# Nanobody variants against a cupin domain protein

The target is a cupin domain-containing protein from Stutzerimonas stutzeri.

Target sequence: CPMSILVENGHGENSDEIVKEIIGMGLFPHECCENEIPLGVCIYNADLHFFVISGELEIEADGFPISAHSGAYVHISAGTAHQLIPYENARIYVGGYTKHKAASMSAYVSDA

Starting nanobody binder, numbered sequentially along the chain: EVQLVESGGGLVQAGGSLRLSCVASGIDLDSDYIAWYRQPPGNERDWVATIFDEYLVYADSVKGRFTVSRDNAKNTLYLQMNSLEPEDTATYYCWDHDYDIWGQGTLVTVSS

Predicted structure:
Amino acid sequence: CPMSILVENGHGENSDEIVKEIIGMGLFPHECCENEIPLGVCIYNADLHFFVISGELEIEADGFPISAHSGAYVHISAGTAHQLIPYENARIYVGGYTKHKAASMSAYVSDA
Amino acid sequence: EVQLVESGGGLVQAGGSLRLSCVASGIDLDSDYIAWYRQPPGNERDWVATIFDEYLVYADSVKGRFTVSRDNAKNTLYLQMNSLEPEDTATYYCWDHDYDIWGQGTLVTVSS
Repeated sequence: CPMSILVENGHGENSDEIVKEIIGMGLFPHECCENEIPLGVCIYNADLHFFVISGELEIEADGFPISAHSGAYVHISAGTAHQLIPYENARIYVGGYTKHKAASMSAYVSDA
Repeated sequence: EVQLVESGGGLVQAGGSLRLSCVASGIDLDSDYIAWYRQPPGNERDWVATIFDEYLVYADSVKGRFTVSRDNAKNTLYLQMNSLEPEDTATYYCWDHDYDIWGQGTLVTVSS
């Protein structure tokens, strides 16, 4: 199964509108600050969806770095090994598979 | 026992209005992720609208014509349908994402 990372710009930084986009995907919106983003290589069994609302993230997969700035939407397909590297006090909204708040972004996506 | 019961469906002329209700028992709808879906005759179930917390999200095909609201005192979700078209003919279901339960559905028929 091909793995893919999609970065779409132009989604803006308005929290309410981004929350609505996540809800429209059938997911639960969770804000994550830089310290809640796992720094090592991650692989999830579910698709990872997130929006960058401030700062910047580099996404590294298969040796290719991809930059995501504020206003970007990011989709990482299930099974894709990746690493997220936050900069500039990055803040994101993650589309989670549980409504319950947790200390780490991985809790919102793992075992979906 | 957790249960959702839709009501308010019926026959209406094109251009008319109906209000559907979804009454919950055994759970509290407050802040739950709840959606309206519809199934046109002979077709798959289509998403119509979602309410989560205070956020309201609508499918493009119903924006501006349909409005979702929640009455927490009555533990009831409403779908106000205005400017109805024959293409809106379907069985309408409410779904509580938190409990993964569906109502029995209520039939809306829009005549030309």

Every structure and binding effect described here is a computed prediction, not a measurement.

## CDR1 and CDR2

Does the binder gain or lose affinity with Y to W at position 33, F to H at 52, L to T at 56 and D to A at 98?

Result: It loses a great deal of predicted affinity, and no reliable binding pose emerges. In the starting design, Y33 hydrogen-bonds to the backbone of target I23 and G26, F52 lies against target I23, F28 and P29, and D98 forms a salt bridge with target K99. L56 only grazes the target. No single replacement can be blamed.

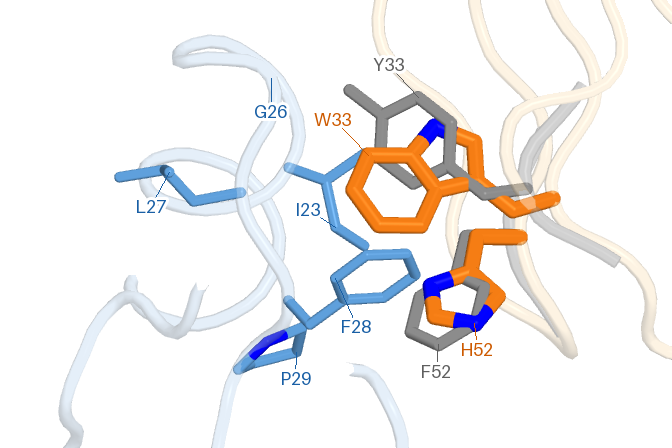
Y to W at 33 and F to H at 52, overlaid on the earlier pose near target I23, F28 and P29, with old side chains gray, new ones orange and target residues blue. Each close-up shows one of several predicted models, with close polar atoms joined by dashes; some don't hold up in repeat predictions, and the text doesn't count them.

Does D to L at position 53 hurt or help binding?

Result: It hurts predicted binding and leaves the pose uncertain. Binder D53, in CDR2, has no stable contact with the target, so the contacts do not explain the loss.

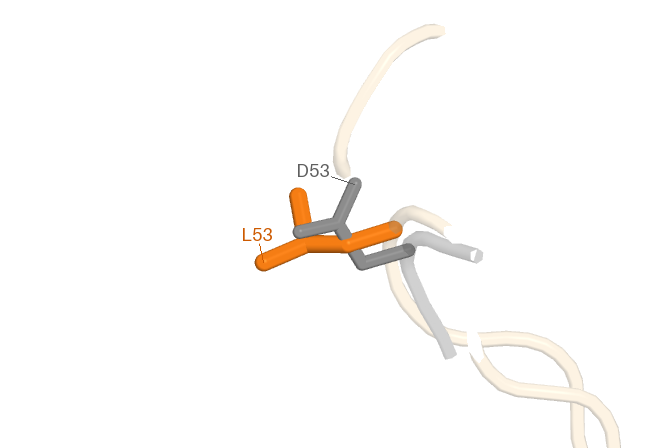
D to L at 53, with no target residue close enough to draw.

Do Y to R at position 55 and D to E at 98 make a stronger or weaker candidate?

Result: Weaker, the prediction suggests, with no dependable pose. Binder Y55 rests on target V19, K20 and I23 and hydrogen-bonds to D16 on the same helix. Arginine may cover that surface poorly, and the longer glutamate may misplace the charge facing target K99.

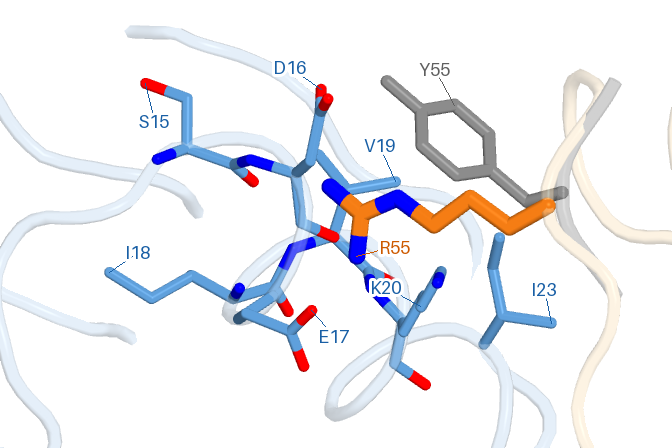
Y to R at 55, overlaid on the earlier pose near target D16, V19, K20 and I23.

Is affinity gained or lost with S to D at position 31 and Y to F at 33?

Result: Predicted affinity drops sharply, and the binder cannot be placed reliably. Its S31 has no lasting target contact, whereas phenylalanine at 33 removes the hydroxyl that bonds to the target backbone.

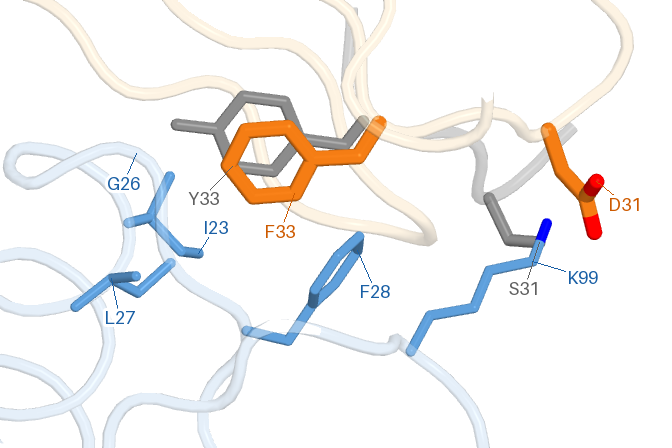
S to D at 31 and Y to F at 33, with target I23, G26, F28 and K99.

Does Y to F at position 33 alone hurt or help?

Result: It hurts predicted binding badly, again without a trustworthy pose. The starting design appears to depend on this hydroxyl's bonds to target I23 and G26, and it remains the running best.

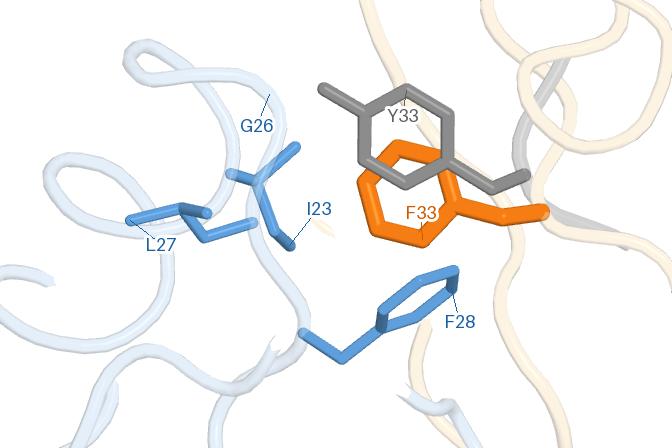
Y to F at 33, with target I23, G26, L27 and F28.

## The target's G26 loop and its surroundings

Is the candidate stronger or weaker with L to I at position 29 and H to K at 97?

Result: Stronger, as modelled, and this variant becomes the running best. In the binder's CDR3, K97 keeps histidine's hydrogen bond to the target G26 backbone and its contact with F28, and also packs against G26. A long, flexible side chain may follow this loop more closely. Binder position 29 has no steady contact either way, but its contribution cannot be separated.

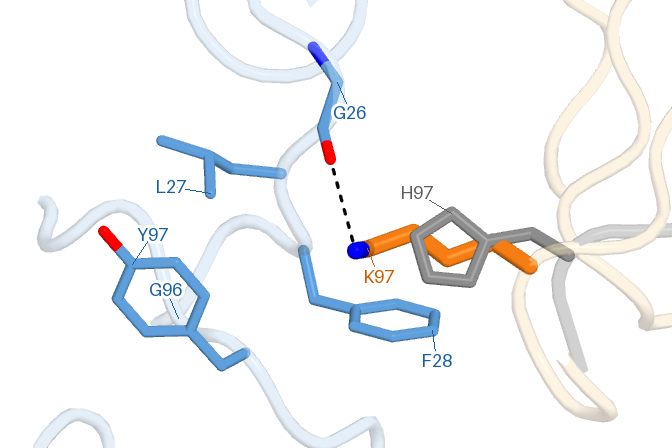
H to K at 97, with target G26, L27 and F28.

Does the binder gain or lose affinity with S to K at position 31, F to V at 52, Y to F at 55 and V to L at 57?

Result: It is predicted to lose heavily, with no credible pose. In the running best, the backbone of S31 hydrogen-bonds to target K99, and V57 touches target K20 and I23. The variant puts a positive charge near K99, shrinks residue 52 and removes the hydroxyl that bonds to target D16. Any of these could matter.

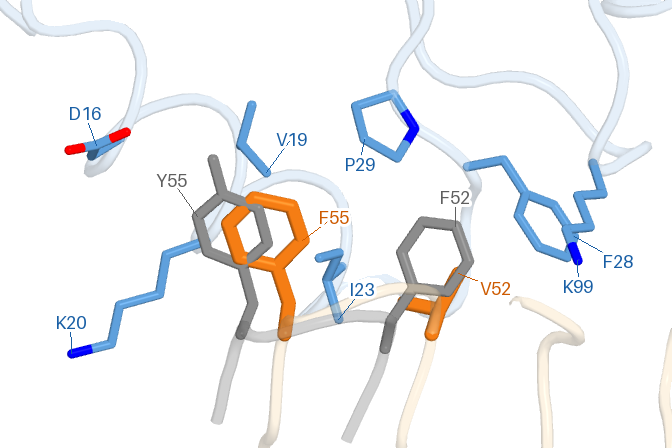
F to V at 52 and Y to F at 55, with target D16, I23, F28 and P29.

Do Y to R at position 33, F to Y at 52, Y to N at 55 and V to T at 57 hurt or help?

Result: Together they hurt predicted binding severely, leaving the pose unresolved. All four binder positions touch target I23, and all become more polar, which plausibly suits that hydrophobic side chain poorly.

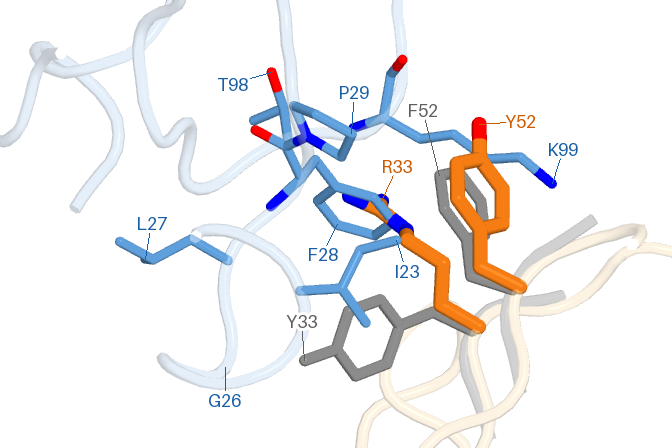
Y to R at 33 and F to Y at 52, overlaid on the earlier pose near target I23, G26 and F28.

Do S to Q at position 31, D to E at 32, F to E at 52 and D to Y at 98 make a stronger or weaker candidate?

Result: Much weaker, by prediction, and no convincing pose is found. Binder D32 and D98 both form salt bridges with target K99; one is lengthened and the other loses its charge. Glutamate at 52 also brings a charge to a largely nonpolar patch.

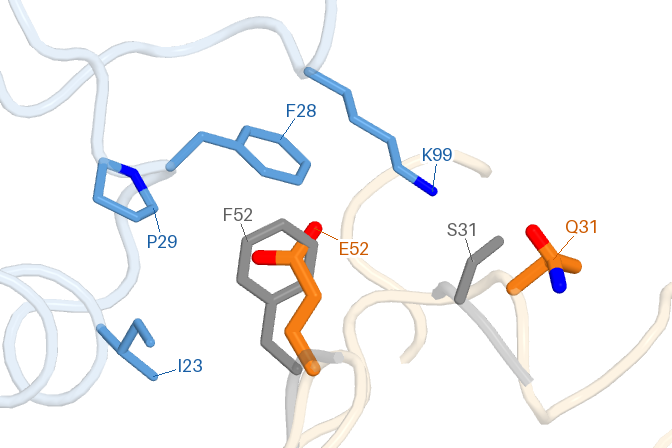
F to E at 52 and S to Q at 31, overlaid on the earlier pose near target I23, F28, P29 and K99.

## The binder's aromatic face

Is affinity gained or lost with Y to F at position 33 and F to M at 52?

Result: Neither; predicted affinity is about unchanged, and the running best stays. Binder F33 gives up the hydrogen bonds but still lies against target I23, G26 and F28. M52 keeps target I23 and P29 but, unlike the ring it replaces, misses F28 and K99.

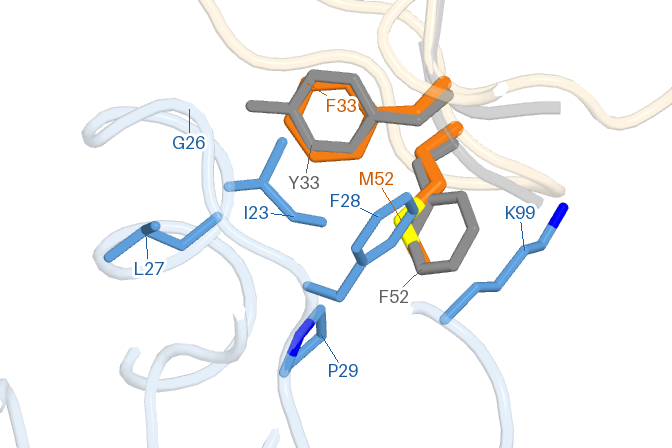
Y to F at 33 and F to M at 52, with target I23, F28, P29 and K99.

Does Y to F at position 33 alone hurt or help the running best?

Result: It helps predicted binding and is carried forward. Binder F33 adds target L27 to its contacts, although Y55 no longer packs against target D16. The same replacement fares badly in the starting design, so I29, K97 or both apparently make the hydroxyl dispensable. The comparison also suggests that M52 cancels this gain in the preceding variant.

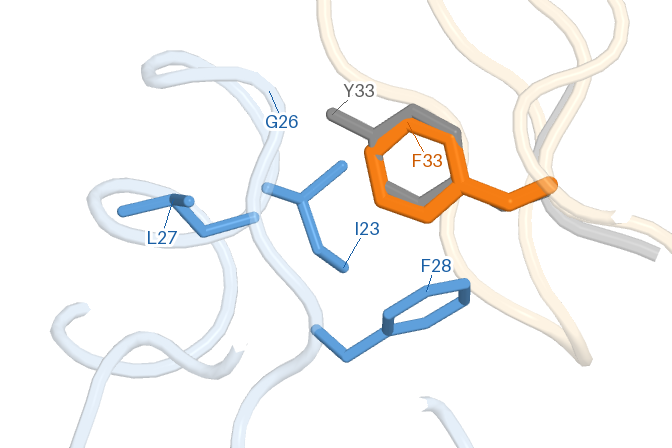
Y to F at 33, with target I23, G26, L27 and F28.

Does F to Y at position 52 make a stronger or weaker candidate?

Result: Neither; it is modelled as roughly equivalent and is not kept. Both rings touch target I23, F28, P29 and K99, and the added hydroxyl makes no hydrogen bond to the target.

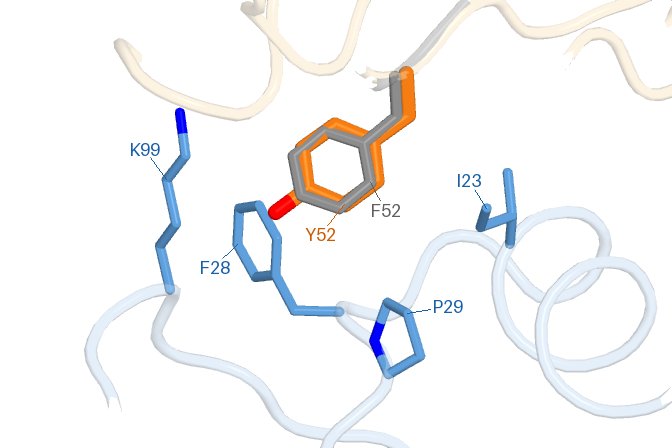
F to Y at 52, with target I23, F28, P29 and K99.

Does the binder gain or lose affinity with S to V at position 31, F to S at 33, Y to S at 55 and K to R at 97?

Result: The computed loss is large, with no reliable pose. Two serines replace rings that flank target I23, probably leaving much of that surface uncovered. Valine and arginine cannot be judged separately.

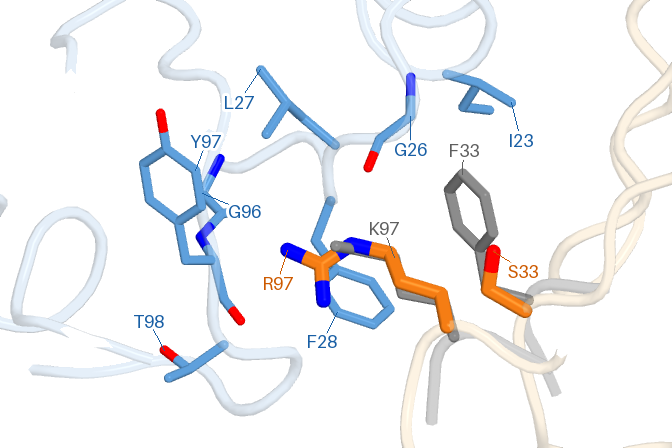
F to S at 33 and K to R at 97, overlaid on the earlier pose near target I23, G26, L27 and F28.

Do Y to F at position 55, V to Q at 57, K to S at 97 and D to G at 98 hurt or help?

Result: They hurt predicted binding greatly, and the pose is uncertain. The variant removes the groups that bond to target D16 and K99 and shortens the side chain lying along target G26, L27 and F28. Several anchors are probably lost at once.

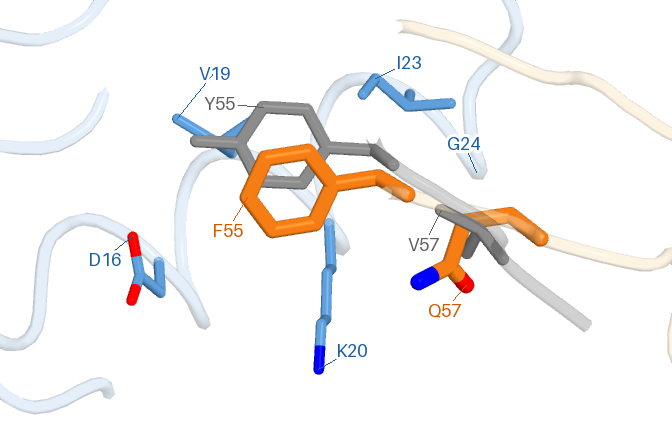
Y to F at 55 and V to Q at 57, with target D16, V19, K20 and I23.

## Around target F28 and K99

Is the candidate stronger or weaker with S to D at position 31, I to L at 34, F to Y at 52 and D to L at 53?

Result: Stronger, according to the prediction, and all four enter the running best. Binder D31 keeps the backbone hydrogen bond to target K99, Y52 keeps phenylalanine's contacts, and Y55 packs against target D16 again. Binder L34 and L53 make no stable target contact. An acid near K99 may be favorable, but the contacts explain little, especially since L53 alone weakens the starting design's predicted binding.

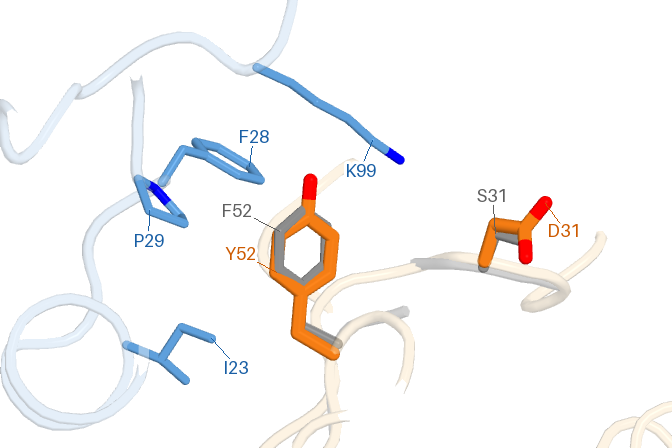
F to Y at 52 and S to D at 31, with target I23, F28, P29 and K99.

Is affinity gained or lost with Y to D at position 52?

Result: Much predicted affinity is lost, along with any dependable pose. Aspartate could in principle attract target K99, but it is probably too short and polar to cover target I23, F28 and P29.

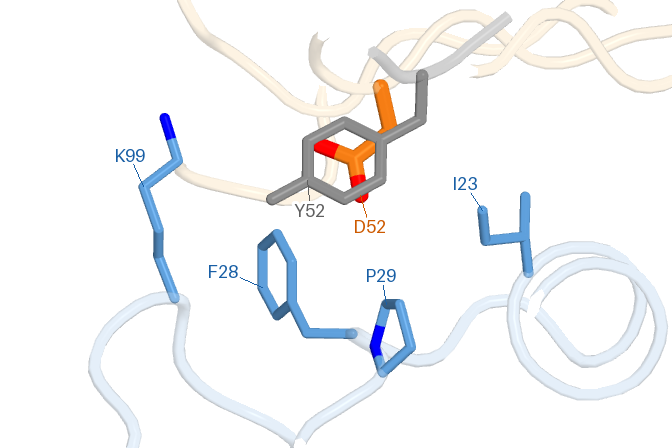
Y to D at 52, with target I23, F28, P29 and K99.

Do D to N at position 28, D to S at 30, D to H at 32 and D to F at 98 hurt or help?

Result: They hurt predicted binding severely. Binder positions 28 and 30 have no steady contacts, and 32 loses only a faint one with target K99. F98 packs against target F28 and K99 but cannot form a salt bridge; binder D31 forms one instead, losing its backbone bond. Binder Y52 also loses target K99, and Y55 its hydrogen bond to target D16. The added packing seems a poor trade for four acids.

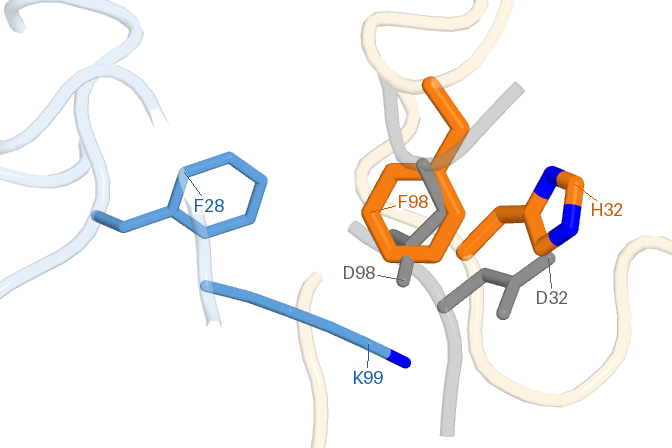
D to F at 98 and D to H at 32, with target F28 and K99.

Does Y to W at position 52 make a stronger or weaker candidate?

Result: Weaker, as computed, so tyrosine stays. Binder W52 still touches target I23, F28 and P29 but loses K99. Binder D31 loses its bond to K99, and Y55 both its bond and its packing with target D16. The larger ring may nudge the binder out of position.

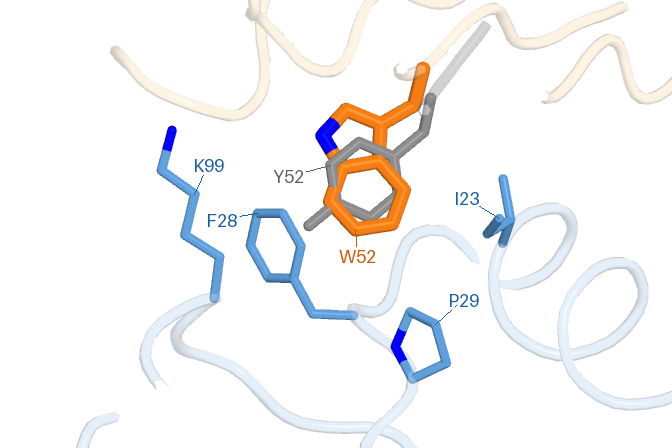
Y to W at 52, with target I23, F28, P29 and K99.

## The whole interface

The overall best carries I29, D31, F33, L34, Y52, L53 and K97. Its predicted binding is far better than the starting design's, with moderate confidence in the modelled interface.

Final sequence: EVQLVESGGGLVQAGGSLRLSCVASGIDIDDDFLAWYRQPPGNERDWVATIYLEYLVYADSVKGRFTVSRDNAKNTLYLQMNSLEPEDTATYYCWDKDYDIWGQGTLVTVSS

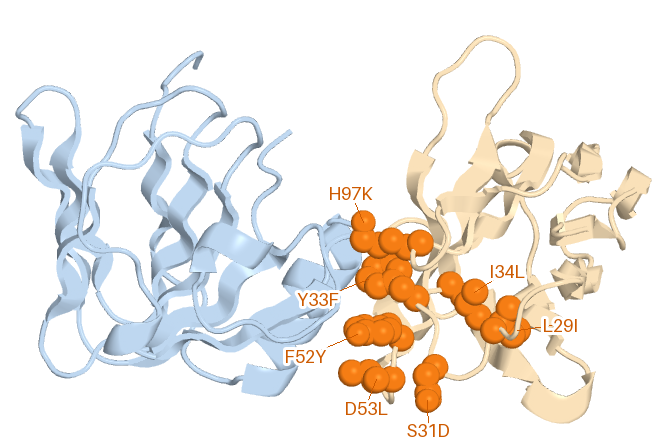
The final complex, target pale blue and binder pale orange, with side chains that differ from the start as orange spheres.

The predictions favor hydrophobic cover for target I23, G26, L27, F28 and P29. Binder position 52 does best with phenylalanine or tyrosine. Position 33 favors phenylalanine once I29 and K97 are present, and tyrosine before that. Binder W47, T50 and V57 complete the contact with the target helix.

Around this core, the favored design has Y55 bonding to target D16, K97 bonding to the target G26 backbone, and D98 pairing with target K99. Replacements at 55 and 98 always come with others, so their importance is inferred. The predictions disfavor aspartate or tryptophan at 52, swapping several interface rings for polar side chains, and stripping the binder's acids from CDR1 and CDR3 together.